Mutations in a minibinder against a GntR family transcriptional regulator

The target was a GntR family transcriptional regulator from Hyphomicrobiales, possibly a single domain of it.

Target sequence: MWFCKNAAQCRRTEMPSLAIEAKKNAKADAAYDAVLQLLYSKSHMPGQHLSDKELASDLNIGRTPIREALIRLAAEGKIVSFPQRGYFTRPLVEWVLLDSYVVARETLTFALTRTRTHPLDRTAPSGELSPTELALRAEEIFTDIALGACNCEICHIIDKFCFCSHALRMEITASELSPAFRTSLARLTDAMPQLGKTTSAVASALTNHLDVEQRAVSRALQNMSRRQLANFTFTKKYW

Starting binder sequence: DKLTVEVDEDDDLKDGFEQIIEVLIAEVSNLGLDETLEEMEEIEEELEESDDDEEIIEIFDEFMEVVEEVVEDERRRARR

Backbone model:
């Protein structure tokens, strides 16, 4: 039976056999979380090889659980698997990313109509948010909306969206595009206490914020790709 | 922000080149260079249709000549 990783508020009643199976998977889940954390919290270059040897050494985890984590990440679409070449980070492509915003918008909007639990009230942190903190704050809000619907499929879709768009969001918040992002995120943050109450207020603020992010995709990706190509290195080993 | 690509001696040569081509097409696709992208995609098709290693190397070298022009333009832009 599948156990939802983001299901702190979407618990299933556990039978004894399911509890035993969950304990058997604890090492695999720990390796998965460690690899995911490394990929998520440290910006990665698109198209980079993910060596199980290097990851195992870097994380001080056995190669078998690392390989299993890479298989799971690839099955979720968070990384790419090439037969006989291994695993690679996904390149960010404008049309693919824009399609993910279309799906995320519909999924989050639906989640708002299905709110079953009210997430904890989040007050603004003390002080100004850094670019990294802004990017993560937006992802926290998307996750809170998804969790409120108590539907593991919604949570999986939004979890993948947050991971796959994280590098883009980091570019937006660190660039000249940041003021519009800050403004729309502040309005969404202010609307979040209405979650499960005045759905239209949250939906309006969410739509506005997603519009700001989506309109920034083309420019942010162009900036990222220009930097990467200006620093491009090809190593020829055969010919 | 460094983009590095390699082909290992142990890889199927065509598979390695195709993967590198896919990554570079993805990066260039974000630049709005429609004619360049079309040229790159045509060379990609040419490589996919070939099974001769010597021909595959020549096709890949042609692809990399197009990429090197893009890279030099972006390096020039960065120096300004």
């Amino acid at each position: 039976m599948w156990f939802c990783k983001n299901a702190a508020q979407c618990r299933r009643t556990e039978m004894p056999s399911l509890a035993i199976e969950a304990k058997k998977n604890a090492k695999a889940d720990a390796a998965y979380d460690a690899v995911l954390q490394l990929l998520y919290s440290k910006s990665h270059m698109p198209g980079q090889h993910l060596s199980d040897k290097e990851l195992a050494s870097d994380l001080n985890i056995g190669r078998t659980p690392i390989r299993e984590a890479l298989i799971r990440l690839a099955a979720e679409g968070k990384i790419v698997s090439f037969p006989q070449r291994g695993y690679f980070t996904r390149p960010l492509v404008e049309w693919v990313l824009l399609d993910s915003y279309v799906v995320a918008r519909e999924t989050l909007t639906f989640a708002l109509t299905r709110t079953r639990t009210h997430p904890l009230d989040r007050t603004a942190p003390s002080g100004e948010l850094s670019p990294t903190e802004l990017a993560l704050r937006a992802e926290e809000i998307f996750t809170d909306i998804a969790l409120g619907a108590c539907n593991c499929e919604i949570c999986h879709i939004i979890d993948k969206f947050c991971f796959c768009s994280h590098a883009l969001r980091m570019e937006i918040t660190a660039s000249e595009l940041s003021p519009a992002f800050r403004t729309s995120l502040a309005r969404l943050t202010d609307a979040m206490p209405q979650l499960g109450k005045t759905t239209s207020a949250v939906a309006s603020a969410l739509t506005n914020h997603l519009d700001v992010e989506q309109r920034a995709v083309s420019r942010a990706l162009q900036n990222m790709s220009r930097r990467q190509l200006a620093n491009f290195t090809f190593t020829k080993k055969y010919w | 922000d460094k983009l590095t690509v390699e082909v290992d001696e142990d890889d199927d040569l065509k598979d390695g080149f195709e993967q590198i081509i896919e990554v570079l097409i993805a990066e260039v696709s974000n630049l709005g260079l429609d004619e360049t992208l079309e040229e790159m995609e045509e060379i990609e098709e040419e490589l996919e249709e070939s099974d001769d290693d010597e021909e595959i190397i020549e096709i890949f070298d042609e692809f990399m000549e197009v990429v090197e022009e893009v890279v030099e333009d972006e390096r020039r832009r960065a120096r300004r």

All structures and binding effects described here are computational predictions, not measurements.

Trial 1. F60M changed a residue in the binder's third helix that packed against target F234 and W239. Our model estimated that it left binding about the same, so the starting design remained the incumbent, the best design so far. M60 found no lasting contact, while binder D61 gained a salt bridge to target K236. Either the ring contributed little or the new bridge offset its loss.

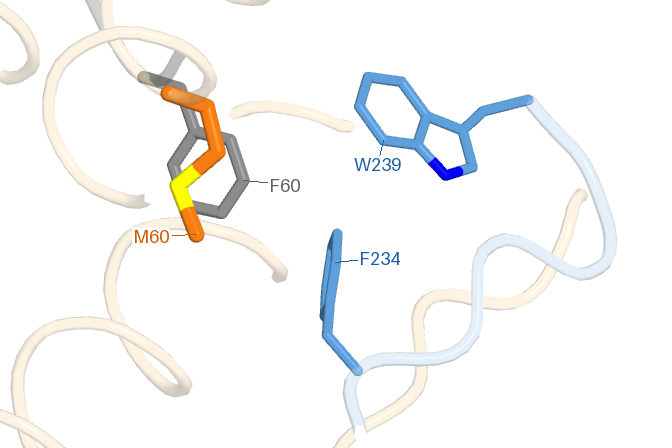
F60M near target F234 and W239, with the old side chain in gray, the new one in orange and target residues in blue. Dashes in these pictures mark polar contacts in a single prediction; the text goes by what most predictions agree on, which may be fewer bonds.

Trial 2. K2N altered a loop residue at the binder's N-terminus that grazed target M45, Q48, N231 and T233. Compared with the incumbent, the variant showed little change in predicted affinity and was not kept. N2 rested against target N231, but this position was probably too peripheral to matter.

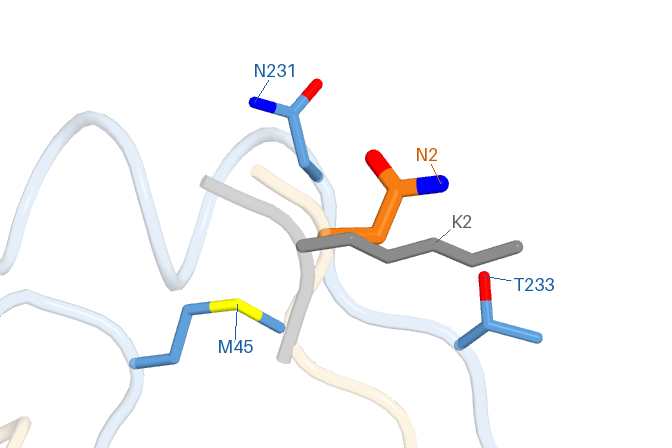
K2N with target M45, N231 and T233.

Trial 3. R77N replaced a third-helix arginine that lay against target R226 despite their like charges. Predicted affinity turned out lower, and the incumbent stayed. N77 had no stable contact, although binder V7 picked up one with target W239. Arginines can stack through their flat guanidinium groups, and such packing may have outweighed the repulsion.

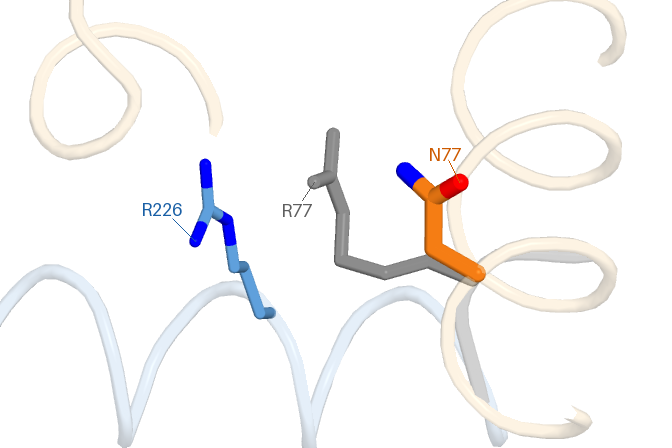
R77N with target R226.

Trial 4. E74Y changed a third-helix glutamate that packed against target R226 and A230 and formed a salt bridge with R226. In this binder, the mutation sharply reduced modelled binding and was dropped. The variant could not be placed reliably on the target. Losing the charge pair and adding a bulky ring were both plausible causes.

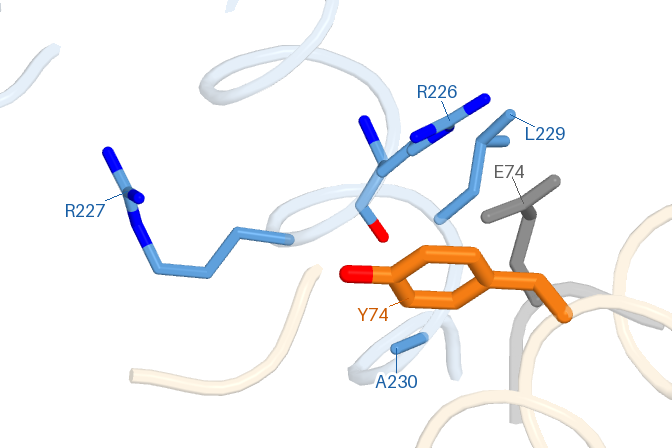
E74Y with target R226, R227, L229 and A230.

Trial 5. V5L lengthened a side chain on the binder's strand, where valine touched target F232 and F234 and made backbone hydrogen bonds with T233 and T235. Predicted binding surpassed that of the incumbent, and the variant took its place. L5 kept those bonds and packed against target G47 and F232. Binder L3 gained contact with target P46 and a backbone bond to N231, and binder I20 reached target F234, while binder I57 lost target W239. Leucine probably filled this hydrophobic space better and helped extend the strand pairing.

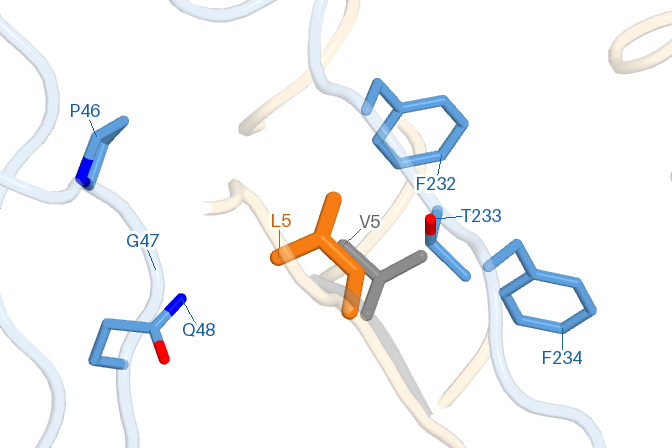
V5L with target P46, G47, Q48, F232, T233 and F234.

Trial 6. D11E added a methylene to a binder loop residue that formed a salt bridge with target R85. Our model estimated essentially no effect on binding, and the V5L design remained the incumbent. E11 preserved the bridge, while binder E6 lost contact with target T235. The flexible loop and arginine apparently accommodated either length of acid.

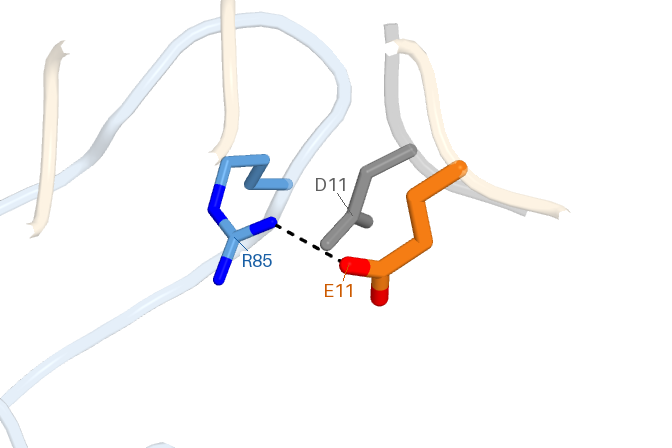
D11E with target R85.

Trial 7. E22F put an aromatic ring in the binder's first helix, where glutamate had packed against target F82. Relative to the incumbent, the variant showed a large loss of predicted affinity and was discarded. No trustworthy bound arrangement emerged, so the contacts could not explain the loss. The ring may have been too bulky or rigid beside target F82.

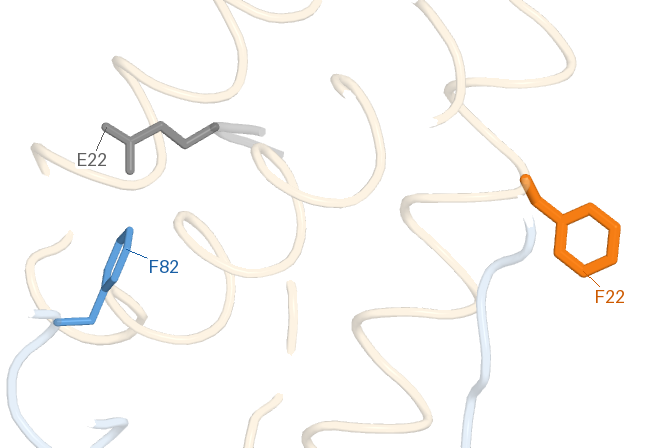
E22F with target F82, the variant superimposed on the incumbent's pose.

Trial 8. E27L replaced a first-helix glutamate that touched target P46 and L229 and hydrogen-bonded to S225 through both backbone and side chain. Predicted affinity came out higher, making V5L/E27L the incumbent. L27 retained the backbone bond and packed against target S225, Q228 and L229. Binder I57 regained target W239, while binder E6 lost target T235. Removing a charge from this partly nonpolar site was likely worth more than the lost side-chain hydrogen bond.

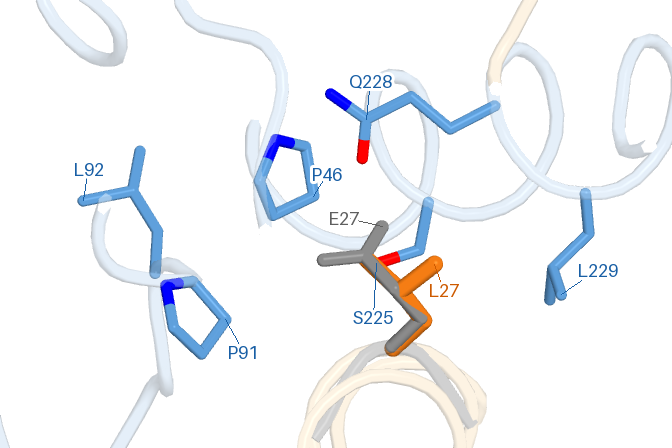
E27L with target P46, P91, L92, S225, Q228 and L229.

Trial 9. K2L changed the lysine in the binder's N-terminal loop, which now only brushed target M45 and N231. The mutation did not appreciably alter modelled binding, and the incumbent stood. L2 leaned on target N231, as asparagine had. Charged, polar and hydrophobic residues all fared alike here, suggesting that this side chain contributed little.

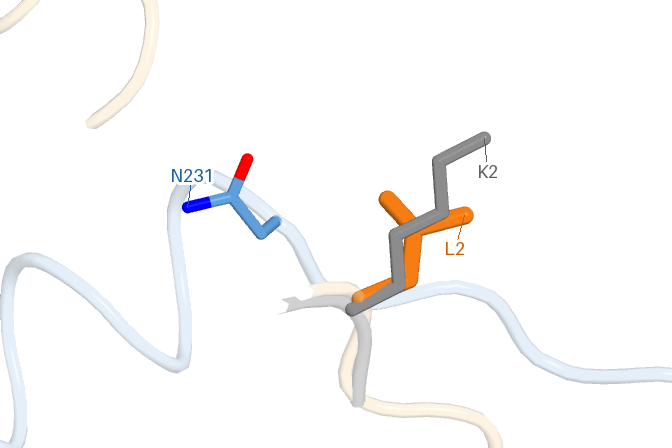
K2L with target N231.

Trial 10. V28A shortened a first-helix residue that made only glancing contact with target L229. Predicted binding trailed that of the incumbent, so valine was retained. A28 held no regular contact with the target. Binder L13 moved from target W239 to Y238, binder F17 also lost W239, and binder L27 lost its backbone bond to target S225. These scattered changes suggested that valine helped position the helix, perhaps through packing within the binder.

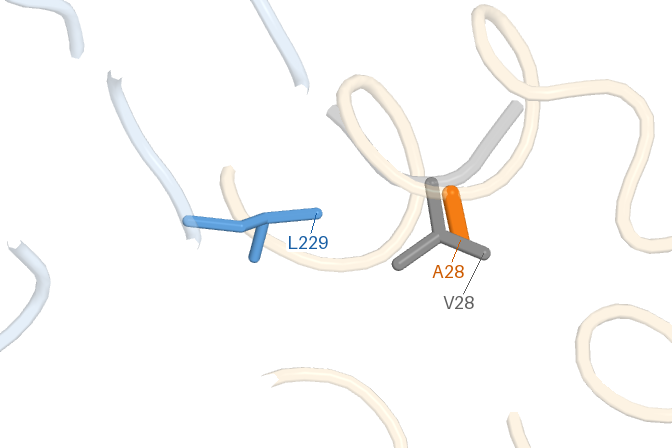
V28A with target L229.

Trial 11. L31I moved the branch point of a first-helix side chain that packed against target Q222 and S225. Our model estimated that it greatly diminished binding, and it was not carried forward. The complex was too uncertain to assign new contacts. Isoleucine matches leucine in size and hydrophobicity, so shape was the likely cause: branching next to the backbone may have prevented a close fit between the helices.

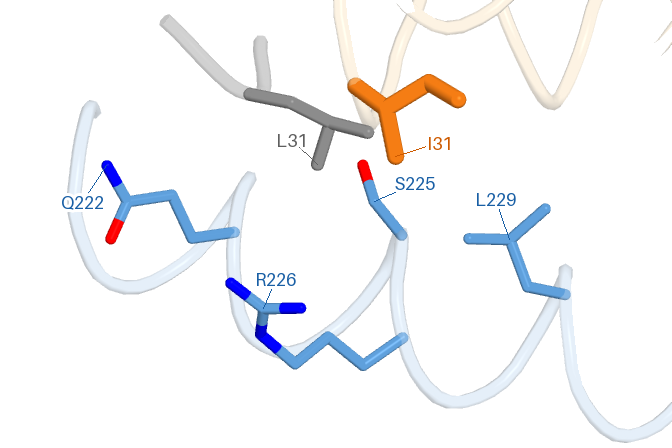
L31I with target Q222, S225, R226 and L229.

Trial 12. V7N made a binder loop residue polar where valine had packed against target W239. Compared with the incumbent, the variant lost predicted affinity and was set aside. N7 only skimmed target R85, F234, T235, K237 and Y238. The amide probably made a poor substitute for a nonpolar group against the tryptophan ring.

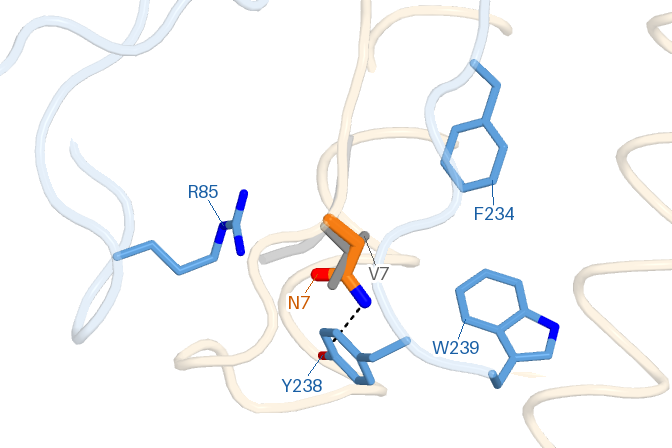
V7N with target R85, F234, Y238 and W239.

Trial 13. E6T changed the loop residue just after the binder's strand, which touched target K237 and formed a salt bridge with it. Predicted affinity turned out much the same, leaving the incumbent in place. T6 packed against target T235 instead, and target F234 gained contact with binder V7 while losing binder M64. The salt bridge may have been worth little, or the new packing may have compensated.

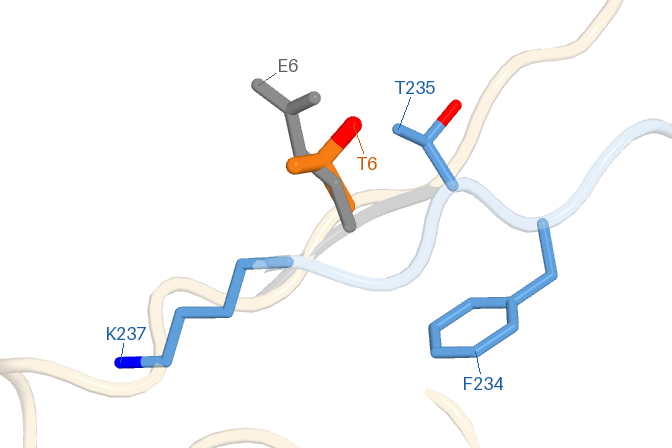
E6T with target F234, T235 and K237.

Trial 14. T4G removed the side chain of a binder strand residue whose backbone hydrogen-bonded to target Q48. In this binder, the mutation severely reduced modelled binding and was rejected. G4 kept that bond, but the third helix loosened: binder M64 lost target F234, binder E74 lost target A230, and binder R75 lost its bond to the backbone of target F232. Threonine favors strands, whereas flexible glycine may have destabilized this one and the packing around it.

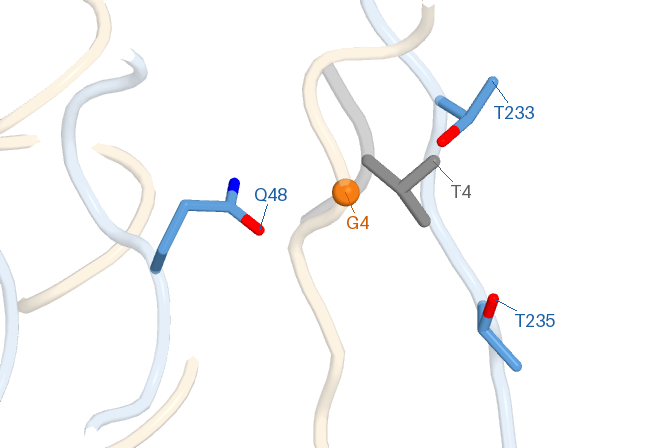
T4G with target Q48, T233 and T235.

Trial 15. E9P placed proline in a binder loop where glutamate had touched target Y238. Predicted binding resembled that of the incumbent, which was retained. P9 packed against both target K237 and Y238. The loop seemed to tolerate a stiffer backbone and to have no need for this charge.

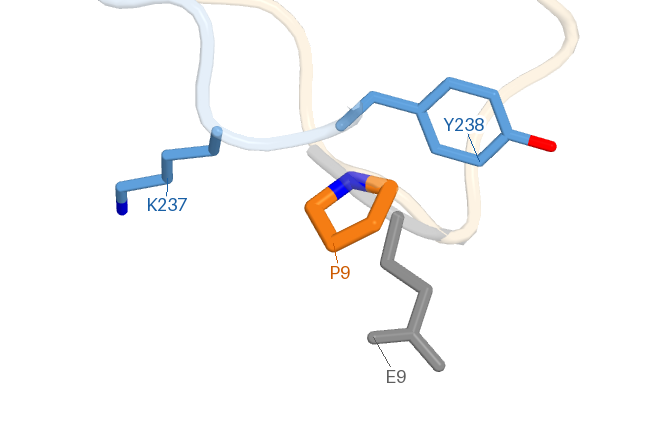
E9P with target K237 and Y238.

The best design overall was V5L/E27L. It was predicted to bind far better than the starting binder, with a confidently modelled interface.

Final binder sequence: DKLTLEVDEDDDLKDGFEQIIEVLIALVSNLGLDETLEEMEEIEEELEESDDDEEIIEIFDEFMEVVEEVVEDERRRARR

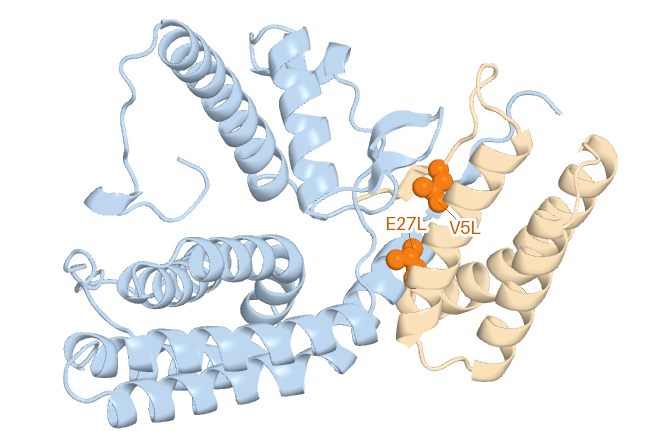
The whole final complex, with the target in pale blue, the binder in pale orange and the side chains that differ from the start as orange spheres.

The predictions favored a binder strand paired with the target's N231 to T235 segment, with hydrophobic side chains covering the nearby surface. Leucine was preferred to valine at binder position 5, against target G47 and F232, and to glutamate at 27, against target S225, Q228 and L229. They also favored keeping binder L31 against target Q222 and S225, nonpolar V7 on target W239, and T4 and V28 as likely structural supports. Among polar residues, they favored binder E74 and R77 at target R226, and binder E22 beside target F82.

Other contacts were modelled but never tested by mutation. Binder L3, I20, L24, M64 and V67 covered target F232 and F234, and binder L13, F17 and I57 surrounded target W239. Hydrogen bonds ran from binder Q19 to target R85, from binder N30 to target L92, E94 and S225, and from binder R75 to the backbone of target A230 and F232.

Binder positions 2, 6, 9, 11 and 60 tolerated the substitutions tried, though 11 was only tested as an acid. The predictions argued most strongly against glycine at 4, isoleucine at 31, phenylalanine at 22 and tyrosine at 74, and also against asparagine at 7 or 77 and alanine at 28. Added hydrophobicity was favored only where the side chain appeared to fit its site.